Researcher: How does an antibody hold a mostly helical surface where acidic side chains sit among greasy and aromatic ones, with an arginine in their midst? The target is a contact-dependent growth inhibition system immunity protein from Nocardioides.

Target sequence: MNKTPALWNLVGIYFNQDWPEDYGSEEASINAFLEDFARERVELQNELKWILDHFHDEDELAAYLDAQGSEYLPPKELGGYRGWLIRILEQVRSAPA

Starting antibody Fv: VH: EVQLVQSGAEVKKPGESLRISCKGSGYSFRFFTIEWVRQMPGKGLEWMGDILPDDSDTNYSPSFQGHVTISADKSISTAYLQWSSLKASDTAMYYCARRLPSPYSALQYWGQGTLVTVSS VL: DIVMTQTPLSLPVTPGEPASISCKSSQSLYYSDENDNALTWYLQKPGQSPQLLIYWADNRASGVPDRFSGSGSGTDFTLKISRVEAEDVGVYYCQNNYVFPLTFGQGTKLEIK

Modeller: Every complex here is modelled, and every outcome is a prediction from those models rather than a measurement. Numbering runs sequentially along each chain, not by an antibody scheme.

Initially, heavy Tyr27, Ser28, Phe31 and Phe32 cover the area around target Ile13 and Tyr23. Heavy Arg98 pairs with target Asp36, and light Asp36 with target Arg39. The best design so far serves as the template for each variant.

Researcher: What happens with lysine in place of heavy Ser102 and Gln108, proline in place of heavy Tyr104, and serine in place of light Asp58?

Modeller: Ser102 grazes target Asp36, Gln108 hydrogen-bonds to target Glu35, and the others make no steady contact. The variant ranks better and becomes the template. Lys102 forms a salt bridge with target Glu40, and Lys108 with target Glu35. Matching these charges probably helps, though no mutation is tested alone.

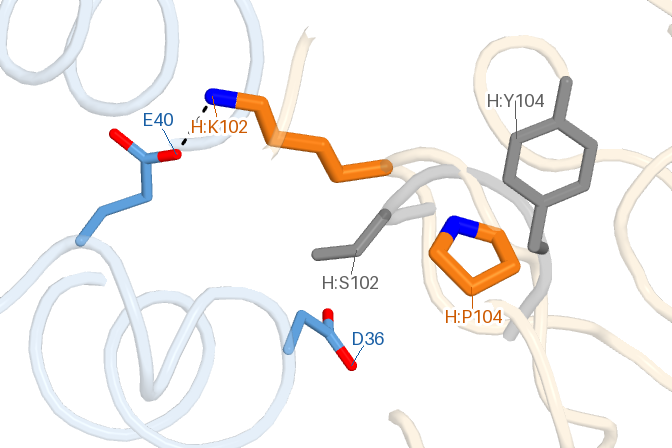
Lysine in place of heavy Ser102 and proline in place of heavy Tyr104, with old side chains gray, new ones orange, and target Asp36 and Glu40 blue. Each close-up shows one of several predicted models, with close polar atoms joined by dashes; the discussion ignores those that don't recur across predictions.

Researcher: And arginine in place of heavy Phe31, tyrosine in place of heavy Lys108, and serine in place of light Tyr31?

Modeller: Phe31 rests against target Ile13 and Asn16, Lys108 pairs with target Glu35, and Tyr31 has no stable partner. This ranks far worse, with no reliable placement on the target. Giving up both aromatic packing and a charge pair may be responsible.

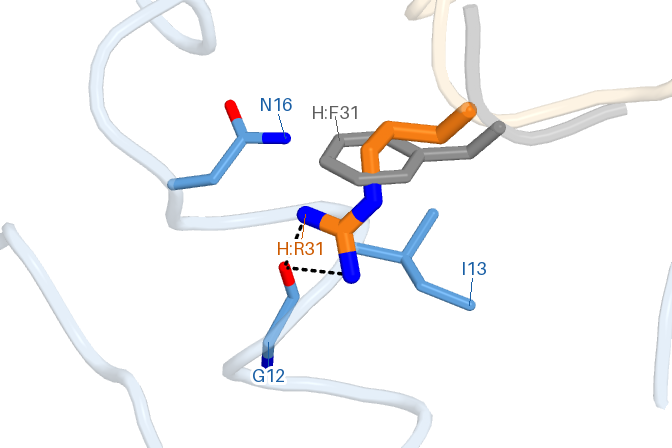
Arginine in place of heavy Phe31, with target Gly12, Ile13 and Asn16.

Researcher: What about tryptophan in place of heavy Lys102 and asparagine in place of light Glu34?

Modeller: Lys102 bridges to target Glu40, while Glu34 brushes target Arg39. Predicted binding is reduced. The tryptophan hardly reaches Glu40 and the asparagine holds nothing steadily. The lost salt bridge is a likely cause.

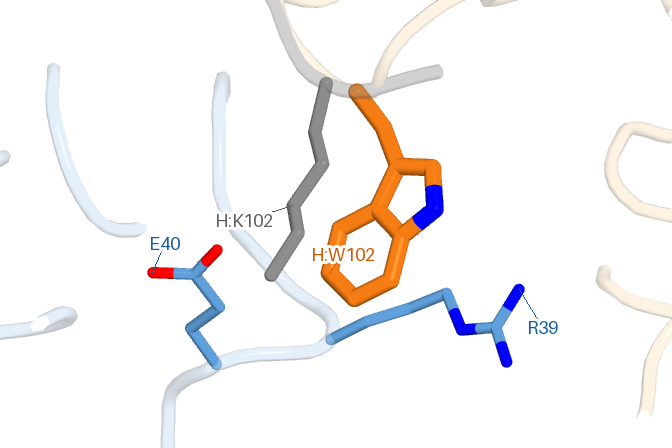
Tryptophan in place of heavy Lys102, with target Arg39 and Glu40.

Researcher: Take phenylalanine in place of heavy Leu107, aspartate in place of light Asn59, and threonine in place of light Asn97.

Modeller: Only Asn59 meets the target, faintly, at Arg39. Predicted binding is improved, and all three mutations enter the template. Asp59 forms a salt bridge with that arginine, and heavy Lys102 gains packing against target Phe37. A negative charge on a similarly sized side chain plausibly helps, although the other mutations may contribute.

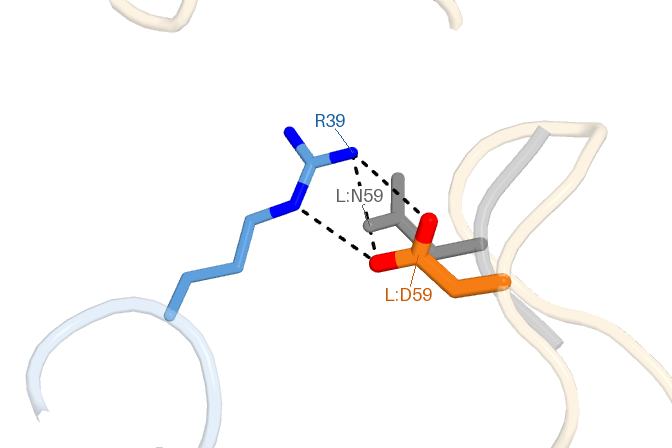
Aspartate in place of light Asn59, with target Arg39.

Researcher: How about proline in place of heavy Tyr27 and Leu100, with asparagine in place of light Tyr55?

Modeller: Tyr27 lies against target Tyr23 and Leu100 against target Asp36, while Tyr55, in the framework, skims target Ala38. The variant ranks far worse and has no dependable pose. The prolines may distort the loops as well as removing packing.

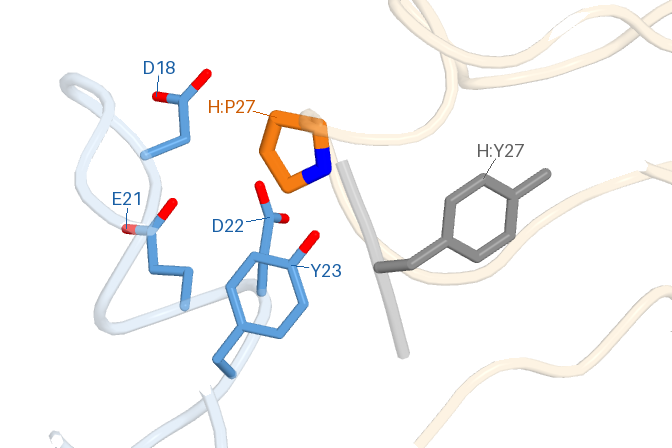
Proline in place of heavy Tyr27, laid onto the template's pose, with target Asp18, Glu21, Asp22 and Tyr23.

Researcher: And glycine in place of heavy Asp54?

Modeller: This aspartate in the second heavy loop has no steady target contact. The variant ranks better and is the new template. Glycine makes none either, so contacts don't explain the gain. Shedding negative charge might suit an acidic target.

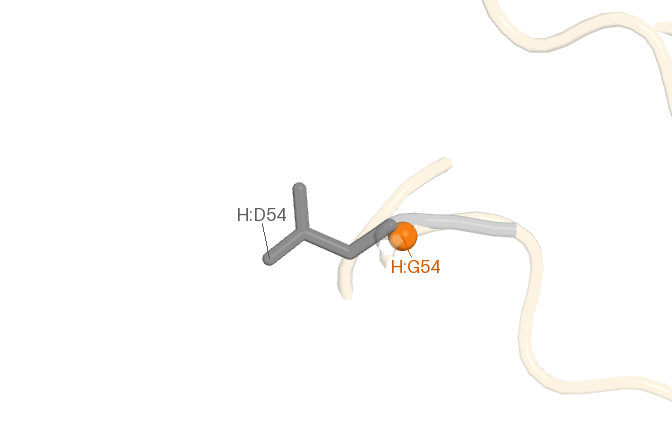
Glycine in place of heavy Asp54, with no target residue close enough to draw.

Researcher: What does glutamate in place of light Trp56 do?

Modeller: The tryptophan leans on target Arg39. Predicted binding is reduced. Glutamate still touches the arginine but forms no salt bridge. A broad aromatic face probably supports the arginine better here than an opposite charge does.

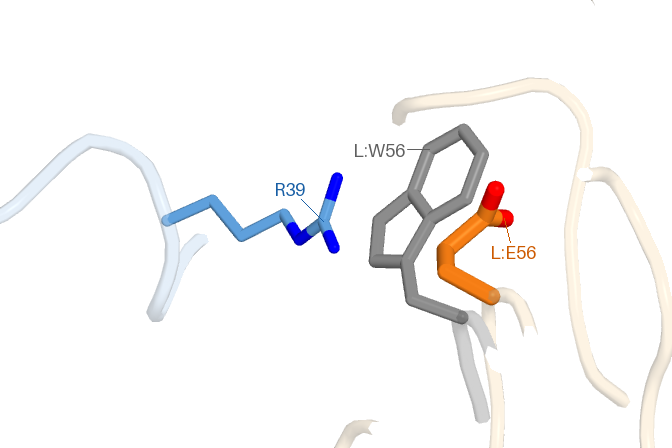
Glutamate in place of light Trp56, with target Arg39.

Researcher: Consider phenylalanine in place of heavy Tyr27 and Lys102, leucine in place of heavy Ser28, and tryptophan in place of heavy Phe32.

Modeller: Tyr27 contacts target Tyr23, and Lys102 target Phe37 and Glu40. Ser28 hydrogen-bonds to target Asn16, Asp22 and Tyr23, while Phe32 covers target Ile13 and Tyr14. Predicted binding is greatly reduced, and no trustworthy complex emerges. Exchanging polar partners for hydrophobic bulk may be the trouble.

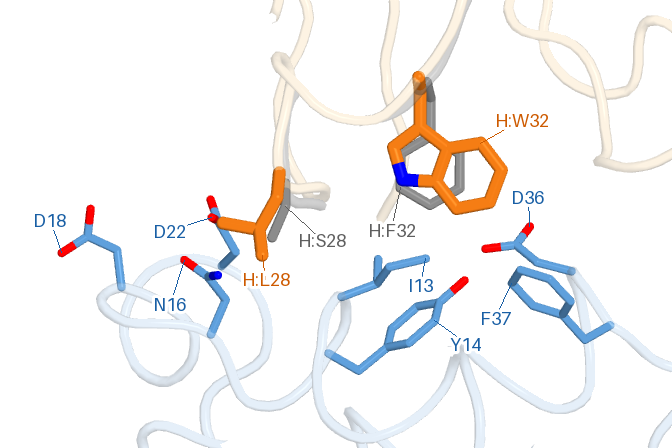
Leucine in place of heavy Ser28 and tryptophan in place of heavy Phe32, with target Ile13, Tyr14, Asn16, Asp18, Asp22, Asp36 and Phe37.

Researcher: What about glycine in place of heavy Pro103 and lysine in place of heavy Ser105?

Modeller: Both sit in the third heavy loop without steadily touching the target. This ranks better, so the template takes both. Neither new residue gains a partner, and heavy Leu100 loses its packing against target Asp36. Contacts don't account for the result; loop flexibility or added positive charge might.

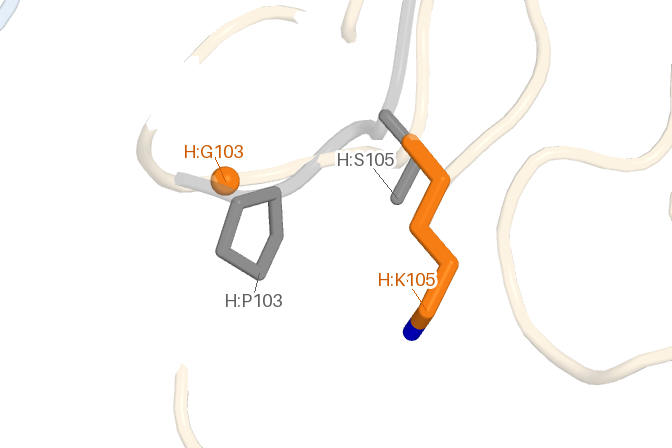
Glycine in place of heavy Pro103 and lysine in place of heavy Ser105, with no target residue near enough to show.

Researcher: And arginine in place of heavy Gly26 and light Ser62, with phenylalanine in place of heavy Ser28?

Modeller: Gly26 grazes target Asp22 and Tyr23, Ser28 hydrogen-bonds to those and target Asn16, and Ser62 to target Glu35. The variant ranks far worse. Arg26 still only grazes, Arg62 gains a salt bridge to Glu35, and Phe28 presses against a wide patch including target Ile13, Trp19 and Tyr23. That packing apparently cannot replace the heavy serine's hydrogen bonds.

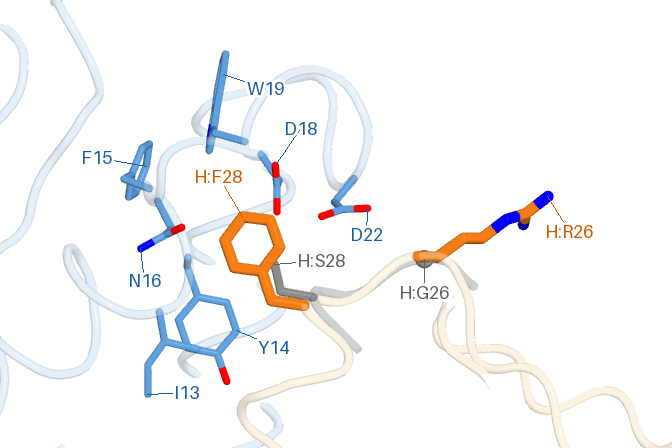
Phenylalanine in place of heavy Ser28 and arginine in place of heavy Gly26, with target Ile13, Tyr14, Phe15, Asn16, Asp18, Trp19 and Asp22.

Researcher: Suppose there is arginine in place of heavy Ser28, proline in place of light Asp36, valine in place of light Tyr55, and threonine in place of light Asp59.

Modeller: Ser28 has its hydrogen bonds, both aspartates pair with target Arg39, and Tyr55 brushes target Ala38. Predicted binding is sharply reduced, and the pose is uncertain, perhaps because two polar anchoring sites are disrupted together.

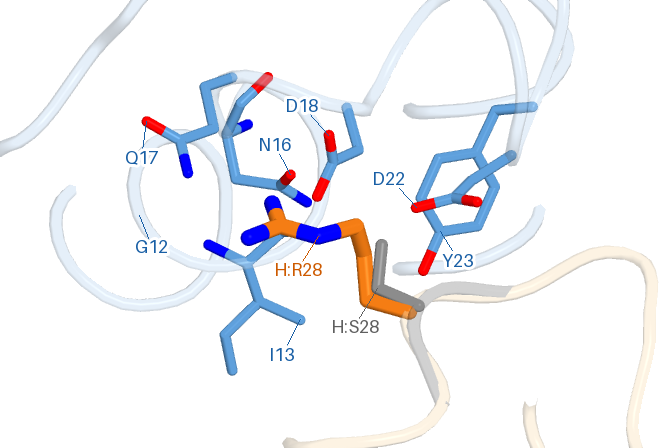
Arginine in place of heavy Ser28, laid onto the template's pose, with target Gly12, Ile13, Asn16, Gln17, Asp18, Asp22 and Tyr23.

Researcher: How do tryptophan in place of heavy Phe32 and asparagine in place of heavy Tyr109 fare?

Modeller: Phe32 sits on target Ile13 and Tyr14, and Tyr109 skims target Glu35 and Asp36. The pair ranks far worse. Trp32 keeps those partners and adds target Asp36, while Asn109 loses touch. Heavy Ser28 loses packing against target Tyr23, and heavy Arg30 and Phe31 lose contacts with target Asn16. The larger ring may displace its loop.

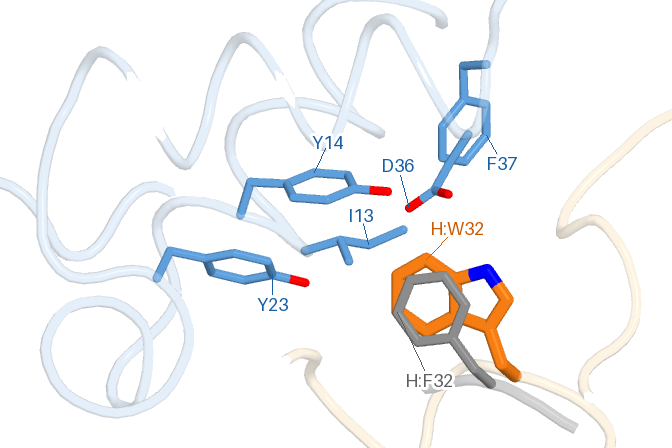
Tryptophan in place of heavy Phe32, with target Ile13, Tyr14, Tyr23, Asp36 and Phe37.

Researcher: What of asparagine in place of heavy Asp55, aspartate in place of light Tyr31, and tyrosine in place of light Phe100?

Modeller: None of the originals holds the target steadily. Predicted binding is essentially unchanged, and the template stays. The replacements find no partners either, which may be why.

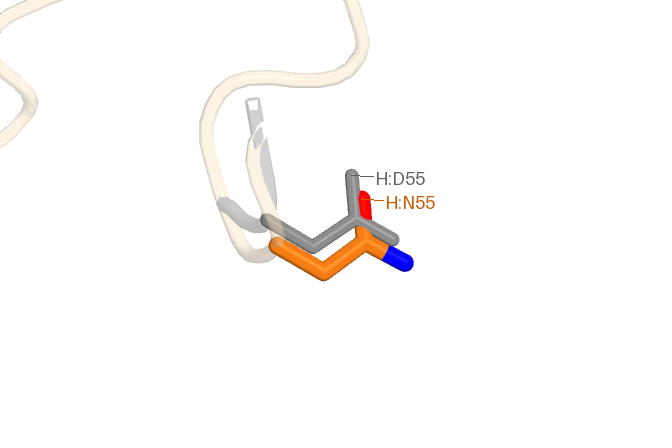
Asparagine in place of heavy Asp55, with no target residue within drawing range.

Researcher: And asparagine in place of heavy Asp55 with threonine in place of heavy Ala106 and phenylalanine in place of light Tyr30?

Modeller: These also start without stable target contacts. The variant ranks about the same and is not kept. The new residues remain unengaged, and heavy Leu100 regains packing against target Asp36 without evident benefit.

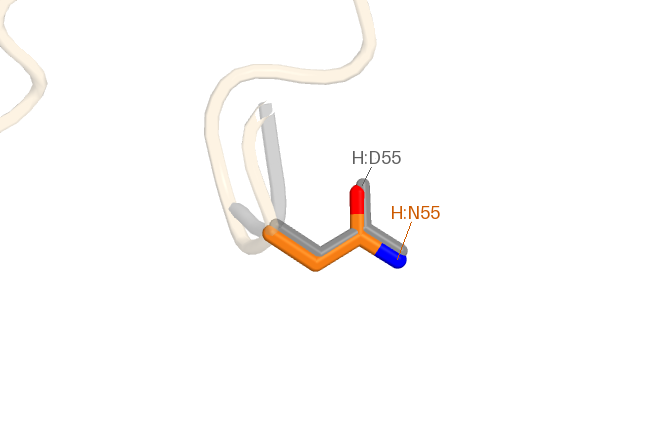
Asparagine in place of heavy Asp55, too far from any target residue for one to be drawn.

Researcher: What about arginine in place of heavy Ser28, asparagine in place of light Asp59, and glycine in place of light Ser62?

Modeller: Ser28 bonds to target Asn16, Asp22 and Tyr23, Asp59 to target Arg39, and Ser62 to target Glu35. This ranks far worse, with no convincing docked arrangement. Disturbing polar contacts on both chains is the likely cost.

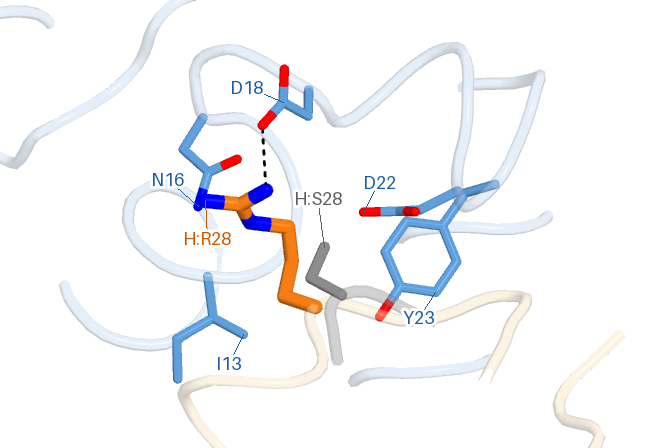
Arginine in place of heavy Ser28, with target Ile13, Asn16, Asp18, Asp22 and Tyr23.

Researcher: And valine in place of heavy Arg30?

Modeller: In the template, this arginine hydrogen-bonds to target Asn16 and forms a salt bridge with target Asp18. The variant ranks worse. Valine keeps neither contact, and heavy Ser28 trades packing against target Tyr23 for a hydrogen bond to the backbone of target Ile13. Arginine's reach and charge seem to matter.

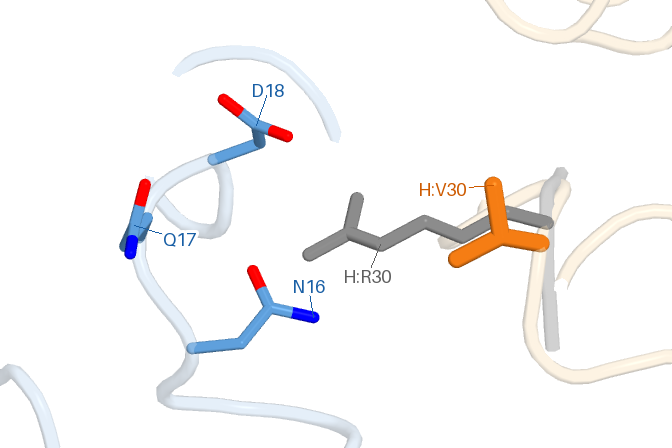
Valine in place of heavy Arg30, with target Asn16, Gln17 and Asp18.

Researcher: Take phenylalanine in place of heavy Leu100 and Lys108, glutamate in place of heavy Pro101, and aspartate in place of light Ser58.

Modeller: Leu100 grazes target Asp36, Pro101 rests on target Asp36 and Phe37, Lys108 pairs with target Glu35, and Ser58 is unengaged. Predicted binding is greatly reduced. Phe100 and Phe108 lie against target Asp36 and Glu35 respectively, but the salt bridge is gone and neither new acid finds a partner. A more negative binder probably suits this acidic stretch poorly.

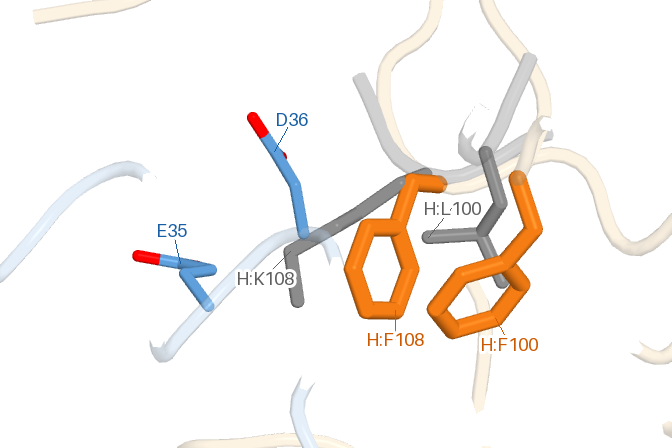
Phenylalanine in place of heavy Lys108 and Leu100, with target Glu35 and Asp36.

Researcher: What happens with threonine in place of heavy Ser28, tyrosine in place of heavy Phe31, and phenylalanine in place of heavy Tyr109?

Modeller: Ser28 bonds to target Asn16, Asp22 and Tyr23, Phe31 covers target Ile13 and Asn16, and Tyr109 brushes target Glu35 and Asp36. The variant ranks far worse. Most contacts survive, though Thr28 lacks serine's packing against Tyr23 and heavy Arg30 loses its hydrogen bond to Asn16. Crowding is possible, but the contacts hardly explain so large a drop.

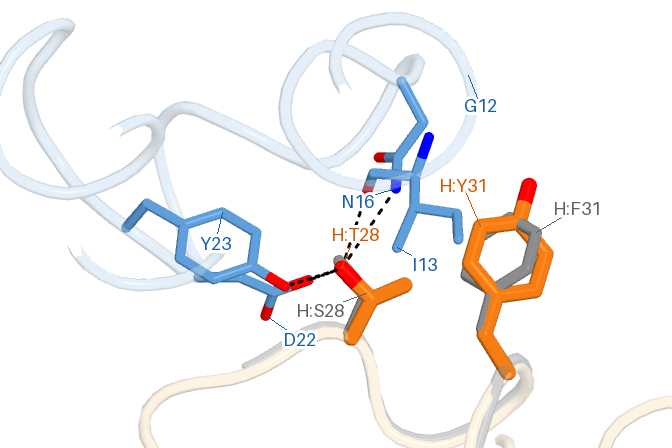
Threonine in place of heavy Ser28 and tyrosine in place of heavy Phe31, with target Gly12, Ile13, Asn16, Asp22 and Tyr23.

Researcher: Which design is best overall?

Modeller: The template carrying heavy Gly54, Lys102, Gly103, Pro104, Lys105, Phe107 and Lys108, with light Ser58, Asp59 and Thr97. It ranks far better than the start, and its interface is confidently predicted.

Final sequence: VH: EVQLVQSGAEVKKPGESLRISCKGSGYSFRFFTIEWVRQMPGKGLEWMGDILPGDSDTNYSPSFQGHVTISADKSISTAYLQWSSLKASDTAMYYCARRLPKGPKAFKYWGQGTLVTVSS VL: DIVMTQTPLSLPVTPGEPASISCKSSQSLYYSDENDNALTWYLQKPGQSPQLLIYWASDRASGVPDRFSGSGSGTDFTLKISRVEAEDVGVYYCQNTYVFPLTFGQGTKLEIK

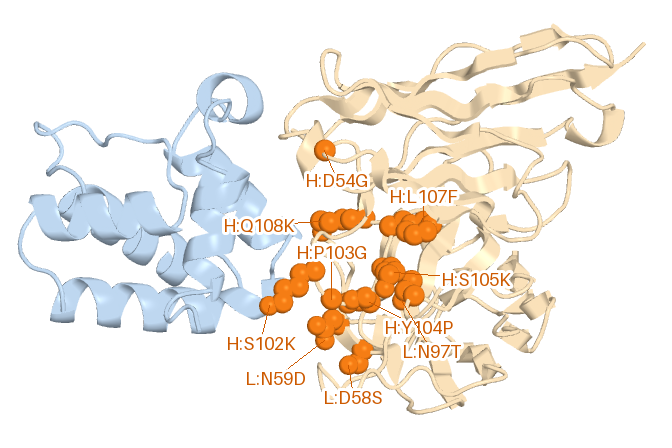
The whole final complex, with the target pale blue, the binder pale orange, and side chains that differ from the start as orange spheres.

Researcher: What does this target want from a binder?

Modeller: The predictions favor long, positive side chains facing its acids: heavy Arg30, Arg98, Lys102 and Lys108 against target Asp18, Asp36, Glu40 and Glu35, respectively. Light Ser62 adds a hydrogen bond to that last glutamate. Around target Arg39, they favor acids at light positions 36 and 59, plus the aromatic face of light Trp56.

They also favor a small hydrogen-bonding serine at heavy position 28, with heavy Tyr27, Phe31 and Phe32 supplying rings around target Tyr23, Ile13 and Tyr14, and compact heavy Pro101 against target Asp36 and Phe37.

They argue against replacing salt bridges with hydrophobic bulk, and against enlarging heavy positions 28, 31 or 32. Every such enlargement ranks far worse, though always alongside other mutations.